# Designing a nanobody against a Thalassovita Ig-like domain-containing protein

The target is an Ig-like domain-containing protein from Thalassovita, possibly a single domain of it.

Target sequence: MDCECTNEENKLNTFLKCLVVGAVAALPTVSQAAKTKAPIEMHCKVKGAEPGDWISPDILVQWTPGSNNAKVYDLVIDHFFGEPIDAKVIRDDKKILSVDWVLRNIREPDGFTVDVFTYNLRFNKRTQKATFNARPNDFLNTFGGRGTCVEVSE

Starting nanobody, numbered sequentially along the chain: QVQLVESGGGSVQAGGSLRLSCAASGNIRSIKIAGWFRQAPGKEREGVAALLVAMGRSYYADSVKGRFTVSLDNAKNTVYLQMNSLKPEDTALYYCAARDKLIFGDLLDEKKYNYWGQGTQVTVSA

Every structure and every change in binding described here is computed rather than measured.

## The CDR3 loop and its neighbor in CDR1

What does I103T do? The nanobody's Ile103 lies in CDR3 and makes no lasting contact with the target.

Result: The predicted effect is positive, and this mutant becomes the working design. Thr103 has no steady partner either, so the contacts leave the gain unexplained.

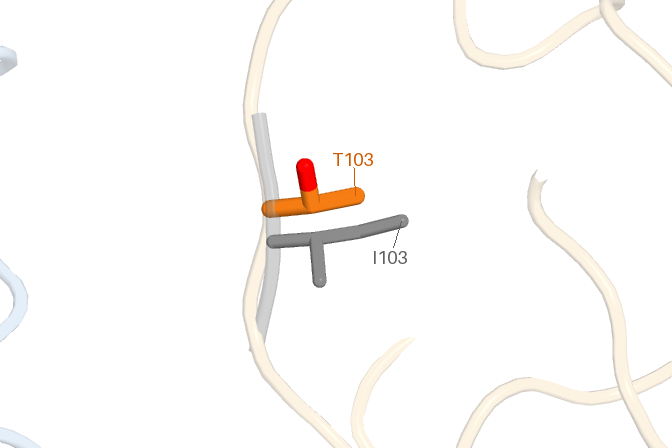
I103T, with no target residue near enough to draw; close-ups show the old side chain in gray, the new one in orange and target residues in blue. Here and below, any dashes link polar atoms that lie close in one sampled model; some don't hold up in repeat predictions, and the text doesn't count them.

How about L102A, one position earlier? Leu102 rests against the target's Tyr73, on a strand, and Leu75 and Asp78, in a helix.

Result: This substitution is predicted to weaken binding sharply, and the mutant cannot be placed reliably on the target. Alanine's methyl group is probably too short to fill the space between strand and helix.

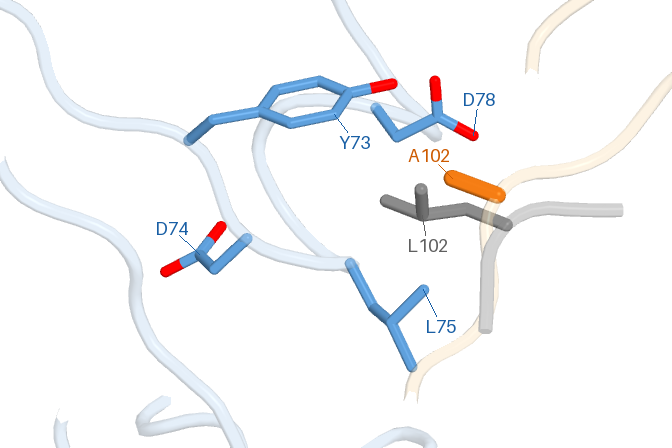
L102A beside target residues Tyr73, Asp74, Leu75 and Asp78.

What happens with K32D and F104W together? Lys32, in CDR1, forms a salt bridge with the target's Asp78. Phe104, in CDR3, lies against the target's His43, Asp58, Leu60 and Leu75.

Result: The pair is expected to reduce affinity greatly, and no dependable binding mode emerges. Aspartate could repel Asp78, and tryptophan may be too bulky, but their effects cannot be separated.

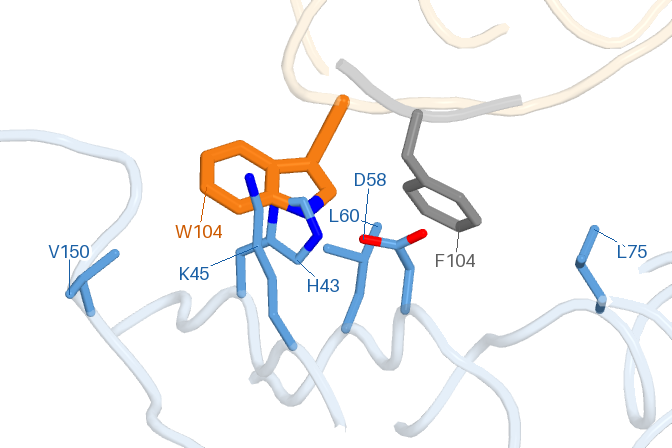
F104W laid onto the earlier pose, near target residues including His43, Asp58, Leu60 and Leu75.

What if F104S is made alone? It puts a small polar group where the ring meets the target's His43, Asp58, Leu60 and Leu75.

Result: The predicted effect is strongly negative, with the mutant's placement left uncertain. Serine likely leaves uncovered the nonpolar surface that the ring buries.

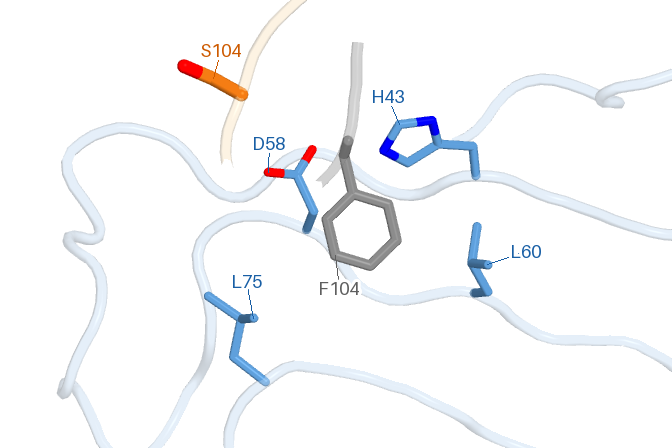
F104S laid onto the earlier pose, with target residues His43, Asp58, Leu60 and Leu75.

And F104L? Here a branched hydrocarbon replaces the ring against those same target residues.

Result: Binding is again predicted to weaken greatly, and no credible complex forms. Hydrophobicity alone seems insufficient, which suggests that phenylalanine's reach and flat shape matter. The working design keeps Phe104.

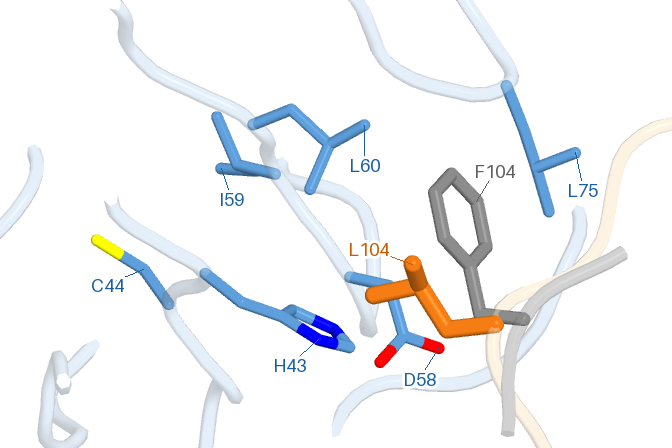
F104L laid onto the earlier pose, among target residues including His43, Asp58, Leu60 and Leu75.

What does L107E do farther along CDR3? Leu107 has no persistent contact with the target.

Result: The substitution is expected to enhance affinity, and it joins I103T in the working design. Glu107 also lacks a steady target partner. An effect on the loop's conformation is conceivable, but the contacts offer no explanation.

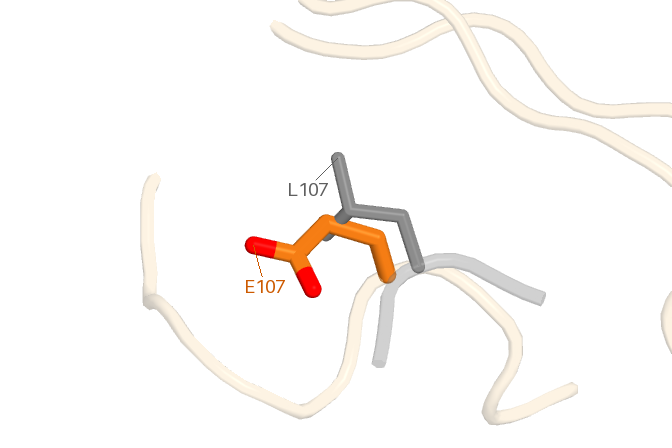
L107E, with no target residue close enough to draw.

## Around the target's Tyr73 and Asp78

How does A54I fare in CDR2? The nanobody's Ala54 nestles against the target's Tyr73 and Pro84, the latter in a loop.

Result: A large loss of affinity is predicted, and the mutant finds no convincing position on the target. The space between these two rings probably suits a methyl group but cannot hold isoleucine's branched side chain.

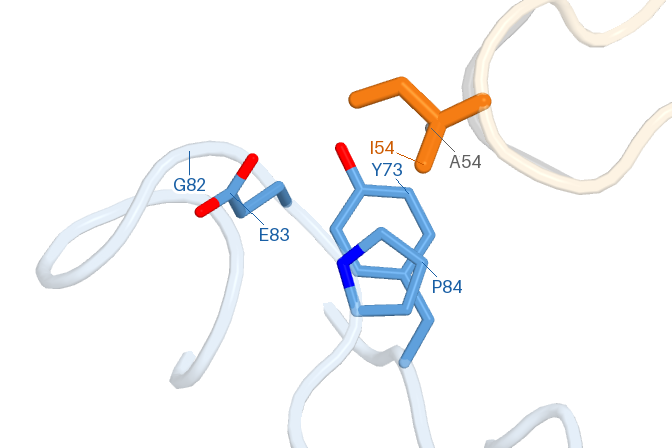
A54I with target residues Tyr73, Gly82, Glu83 and Pro84.

What comes of pairing K32E with L102V? Lys32 makes the salt bridge to the target's Asp78, while Leu102 touches Tyr73, Leu75 and that same aspartate.

Result: The predicted effect is strongly negative, with no trustworthy arrangement of the complex. Glutamate would set like charges together, and valine has less reach than leucine. Either or both could be responsible.

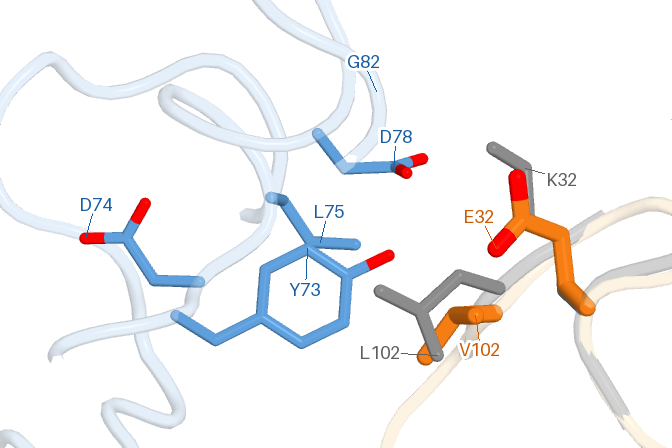
L102V and K32E laid onto the earlier pose, near target residues including Tyr73, Leu75 and Asp78.

What about K32H by itself? It puts an imidazole ring in place of the lysine that pairs with the target's Asp78.

Result: This mutant is expected to reduce affinity sharply, and its docking is unresolved. Histidine is shorter than lysine and mostly uncharged at neutral pH, so it probably cannot sustain the salt bridge. Lys32 stays in the working design.

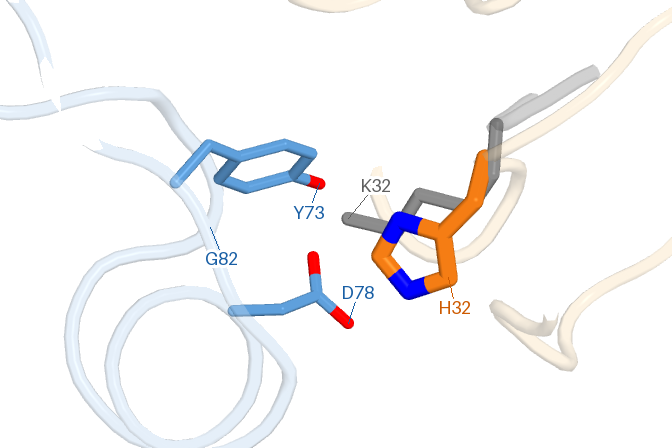
K32H facing target residues Tyr73, Asp78 and Gly82.

## The target's strands, Leu75 and Glu154

How do L52I and F104V work together? Leu52, in CDR2, leans on the target's Tyr73. In the current working design, Phe104 contacts the target's Asp58, Leu60 and Leu75.

Result: Together they are predicted to weaken binding severely, leaving no reliable model of the complex. Valine's small size fits the earlier losses at position 104, but the contribution of Ile52 is unknown.

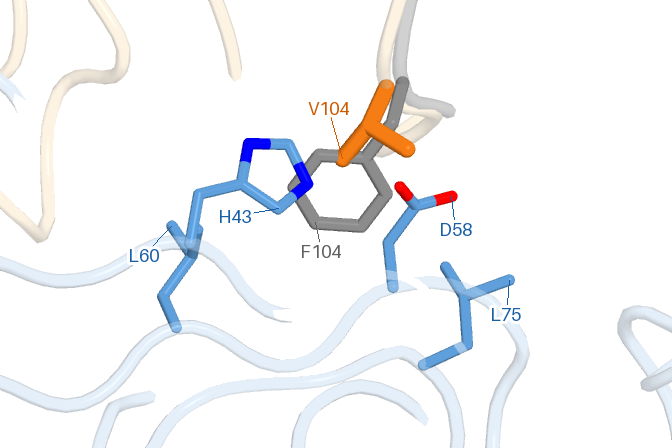
F104V laid onto the earlier pose, with target residues His43, Asp58, Leu60 and Leu75.

What follows from S58K with F104I? The nanobody's Ser58, in CDR2, only grazes the target's Glu154, while Phe104 covers the target's Asp58, Leu60 and Leu75.

Result: The predicted effect is negative, and the nanobody shifts on the target. Lys58 now lies against Glu154, and Ile104 keeps Asp58 and Leu60 but loses Leu75. That lost contact may outweigh any benefit from the lysine, though neither substitution is isolated.

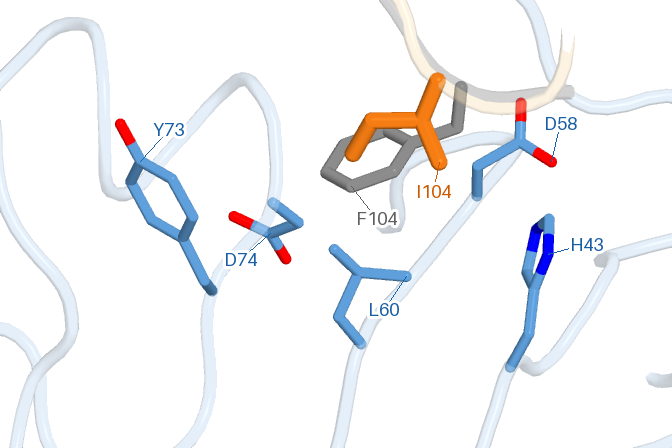
F104I with the old binder laid onto the new pose, near target residues including His43, Asp58 and Leu60.

How does F104M compare? A flexible, sulfur-containing chain replaces the ring that spans the target's Asp58, Leu60 and Leu75.

Result: The mutant is expected to reduce affinity, though less than the serine or leucine versions. Met104 touches Asp58 and Leu60 but, like isoleucine, misses Leu75. Its flexibility may let it fill part of the site without matching the ring's breadth. Neither mutant is carried forward.

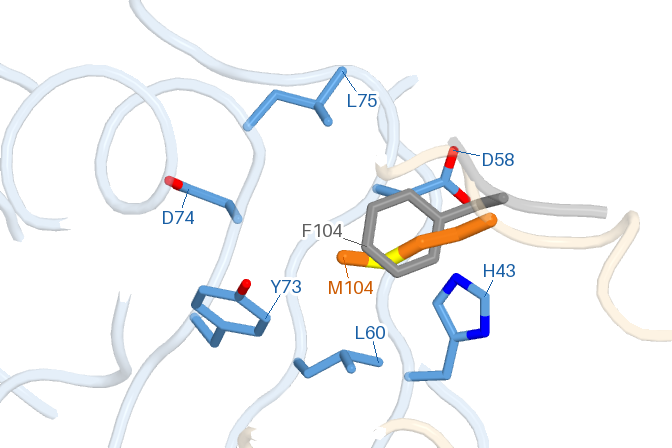
F104M among target residues including His43, Asp58, Leu60 and Leu75.

What happens when K32W accompanies S58R? The nanobody's Lys32 pairs with the target's Asp78, and its Ser58 just brushes the target's Glu154.

Result: Binding is predicted to weaken greatly, and where the nanobody would sit is unclear. Tryptophan cannot form the salt bridge, a plausible cause given K32H, but Arg58 could also contribute.

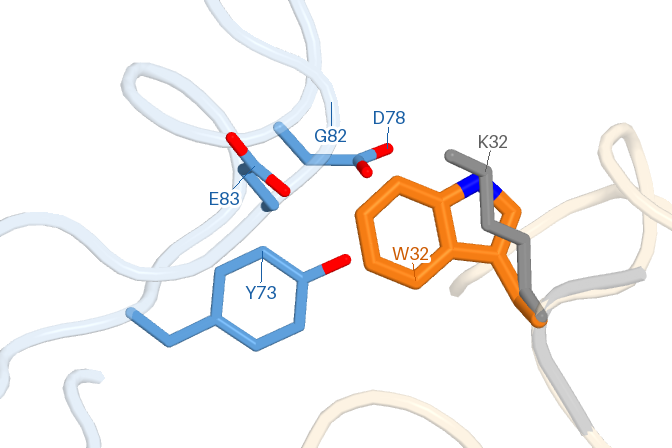
K32W laid onto the earlier pose, with target residues Tyr73, Asp78, Gly82 and Glu83.

## The CDR2 tip and the far side of CDR3

What do M55F and R57S do in CDR2? Met55 sits against the target's Leu60, Tyr73 and Pro84, and Arg57 against its Val152.

Result: The pair is predicted to strengthen binding, and both substitutions enter the working design. Phe55 retains methionine's partners and adds the target's Glu41, Val61, Gln62, Lys71 and Val72, while its backbone hydrogen-bonds to Gln62. Ser57 trades the Val152 contact for a hydrogen bond to Glu41. The ring plausibly covers the strands more fully, and the smaller serine may let the loop settle closer, but the credit cannot be divided.

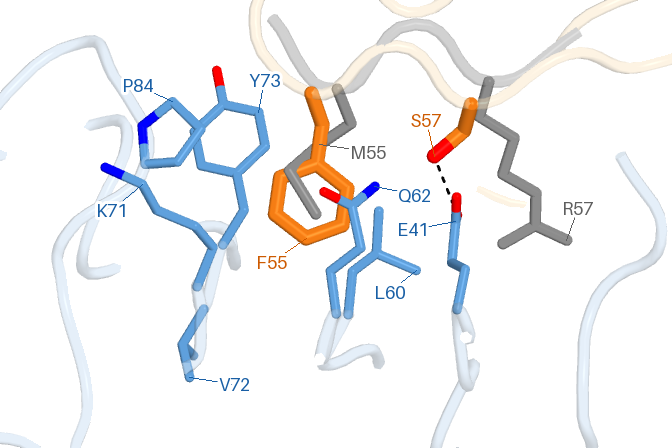
M55F and R57S with target residues Glu41, Leu60, Gln62, Lys71, Val72, Tyr73 and Pro84.

What if E107L restores the original leucine in CDR3? Glu107 has no stable contact with the target.

Result: The predicted effect is strongly negative, and the mutant has no well-supported binding position, so Glu107 stays. The direction agrees with L107E, but contacts again cannot explain it. Earlier designs with Leu107 did dock, so the size of the loss may depend on the new CDR2.

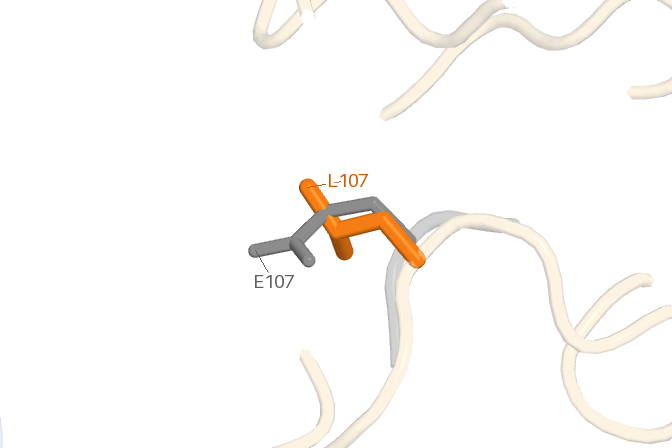
E107L laid onto the earlier pose, with no target residue near enough to draw.

## What this target wants from a binder

The best design combines M55F, R57S, I103T and L107E. It is predicted to bind much more strongly than the starting nanobody, with moderate confidence in the modelled interface.

Final sequence: QVQLVESGGGSVQAGGSLRLSCAASGNIRSIKIAGWFRQAPGKEREGVAALLVAFGSSYYADSVKGRFTVSLDNAKNTVYLQMNSLKPEDTALYYCAARDKLTFGDELDEKKYNYWGQGTQVTVSA

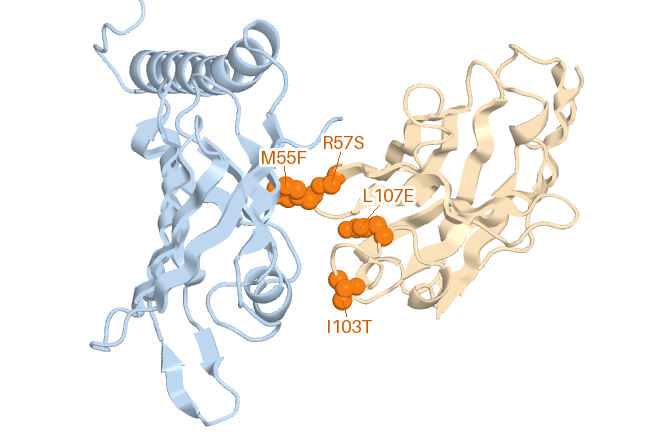
The final complex, with the target in pale blue, the nanobody in pale orange and side chains that differ from the start as orange spheres.

The predictions favor a binder that covers the nonpolar surface around the target's Leu60, Tyr73, Leu75 and Pro84 and offers a positive charge to Asp78. In CDR1, Lys32 supplies that charge. In CDR3, Leu102 reaches from Tyr73 to the helix, and the ring of Phe104 spans Asp58, Leu60 and Leu75.

In CDR2, the favored arrangement has Leu52 against Tyr73 and a small Ala54 between Tyr73 and Pro84. An aromatic Phe55 spreads across the strands while a small, polar Ser57 hydrogen-bonds to Glu41, a combination supported only as a pair. Without steady target contacts, Thr103 and Glu107 are preferred over the original hydrophobic residues.

The predictions argue against removing the positive charge at binder position 32, shortening Leu102 or adding bulk at 54. They also disfavor returning 107 to leucine or replacing Phe104, where every alternative tried, alone or paired, is expected to reduce affinity.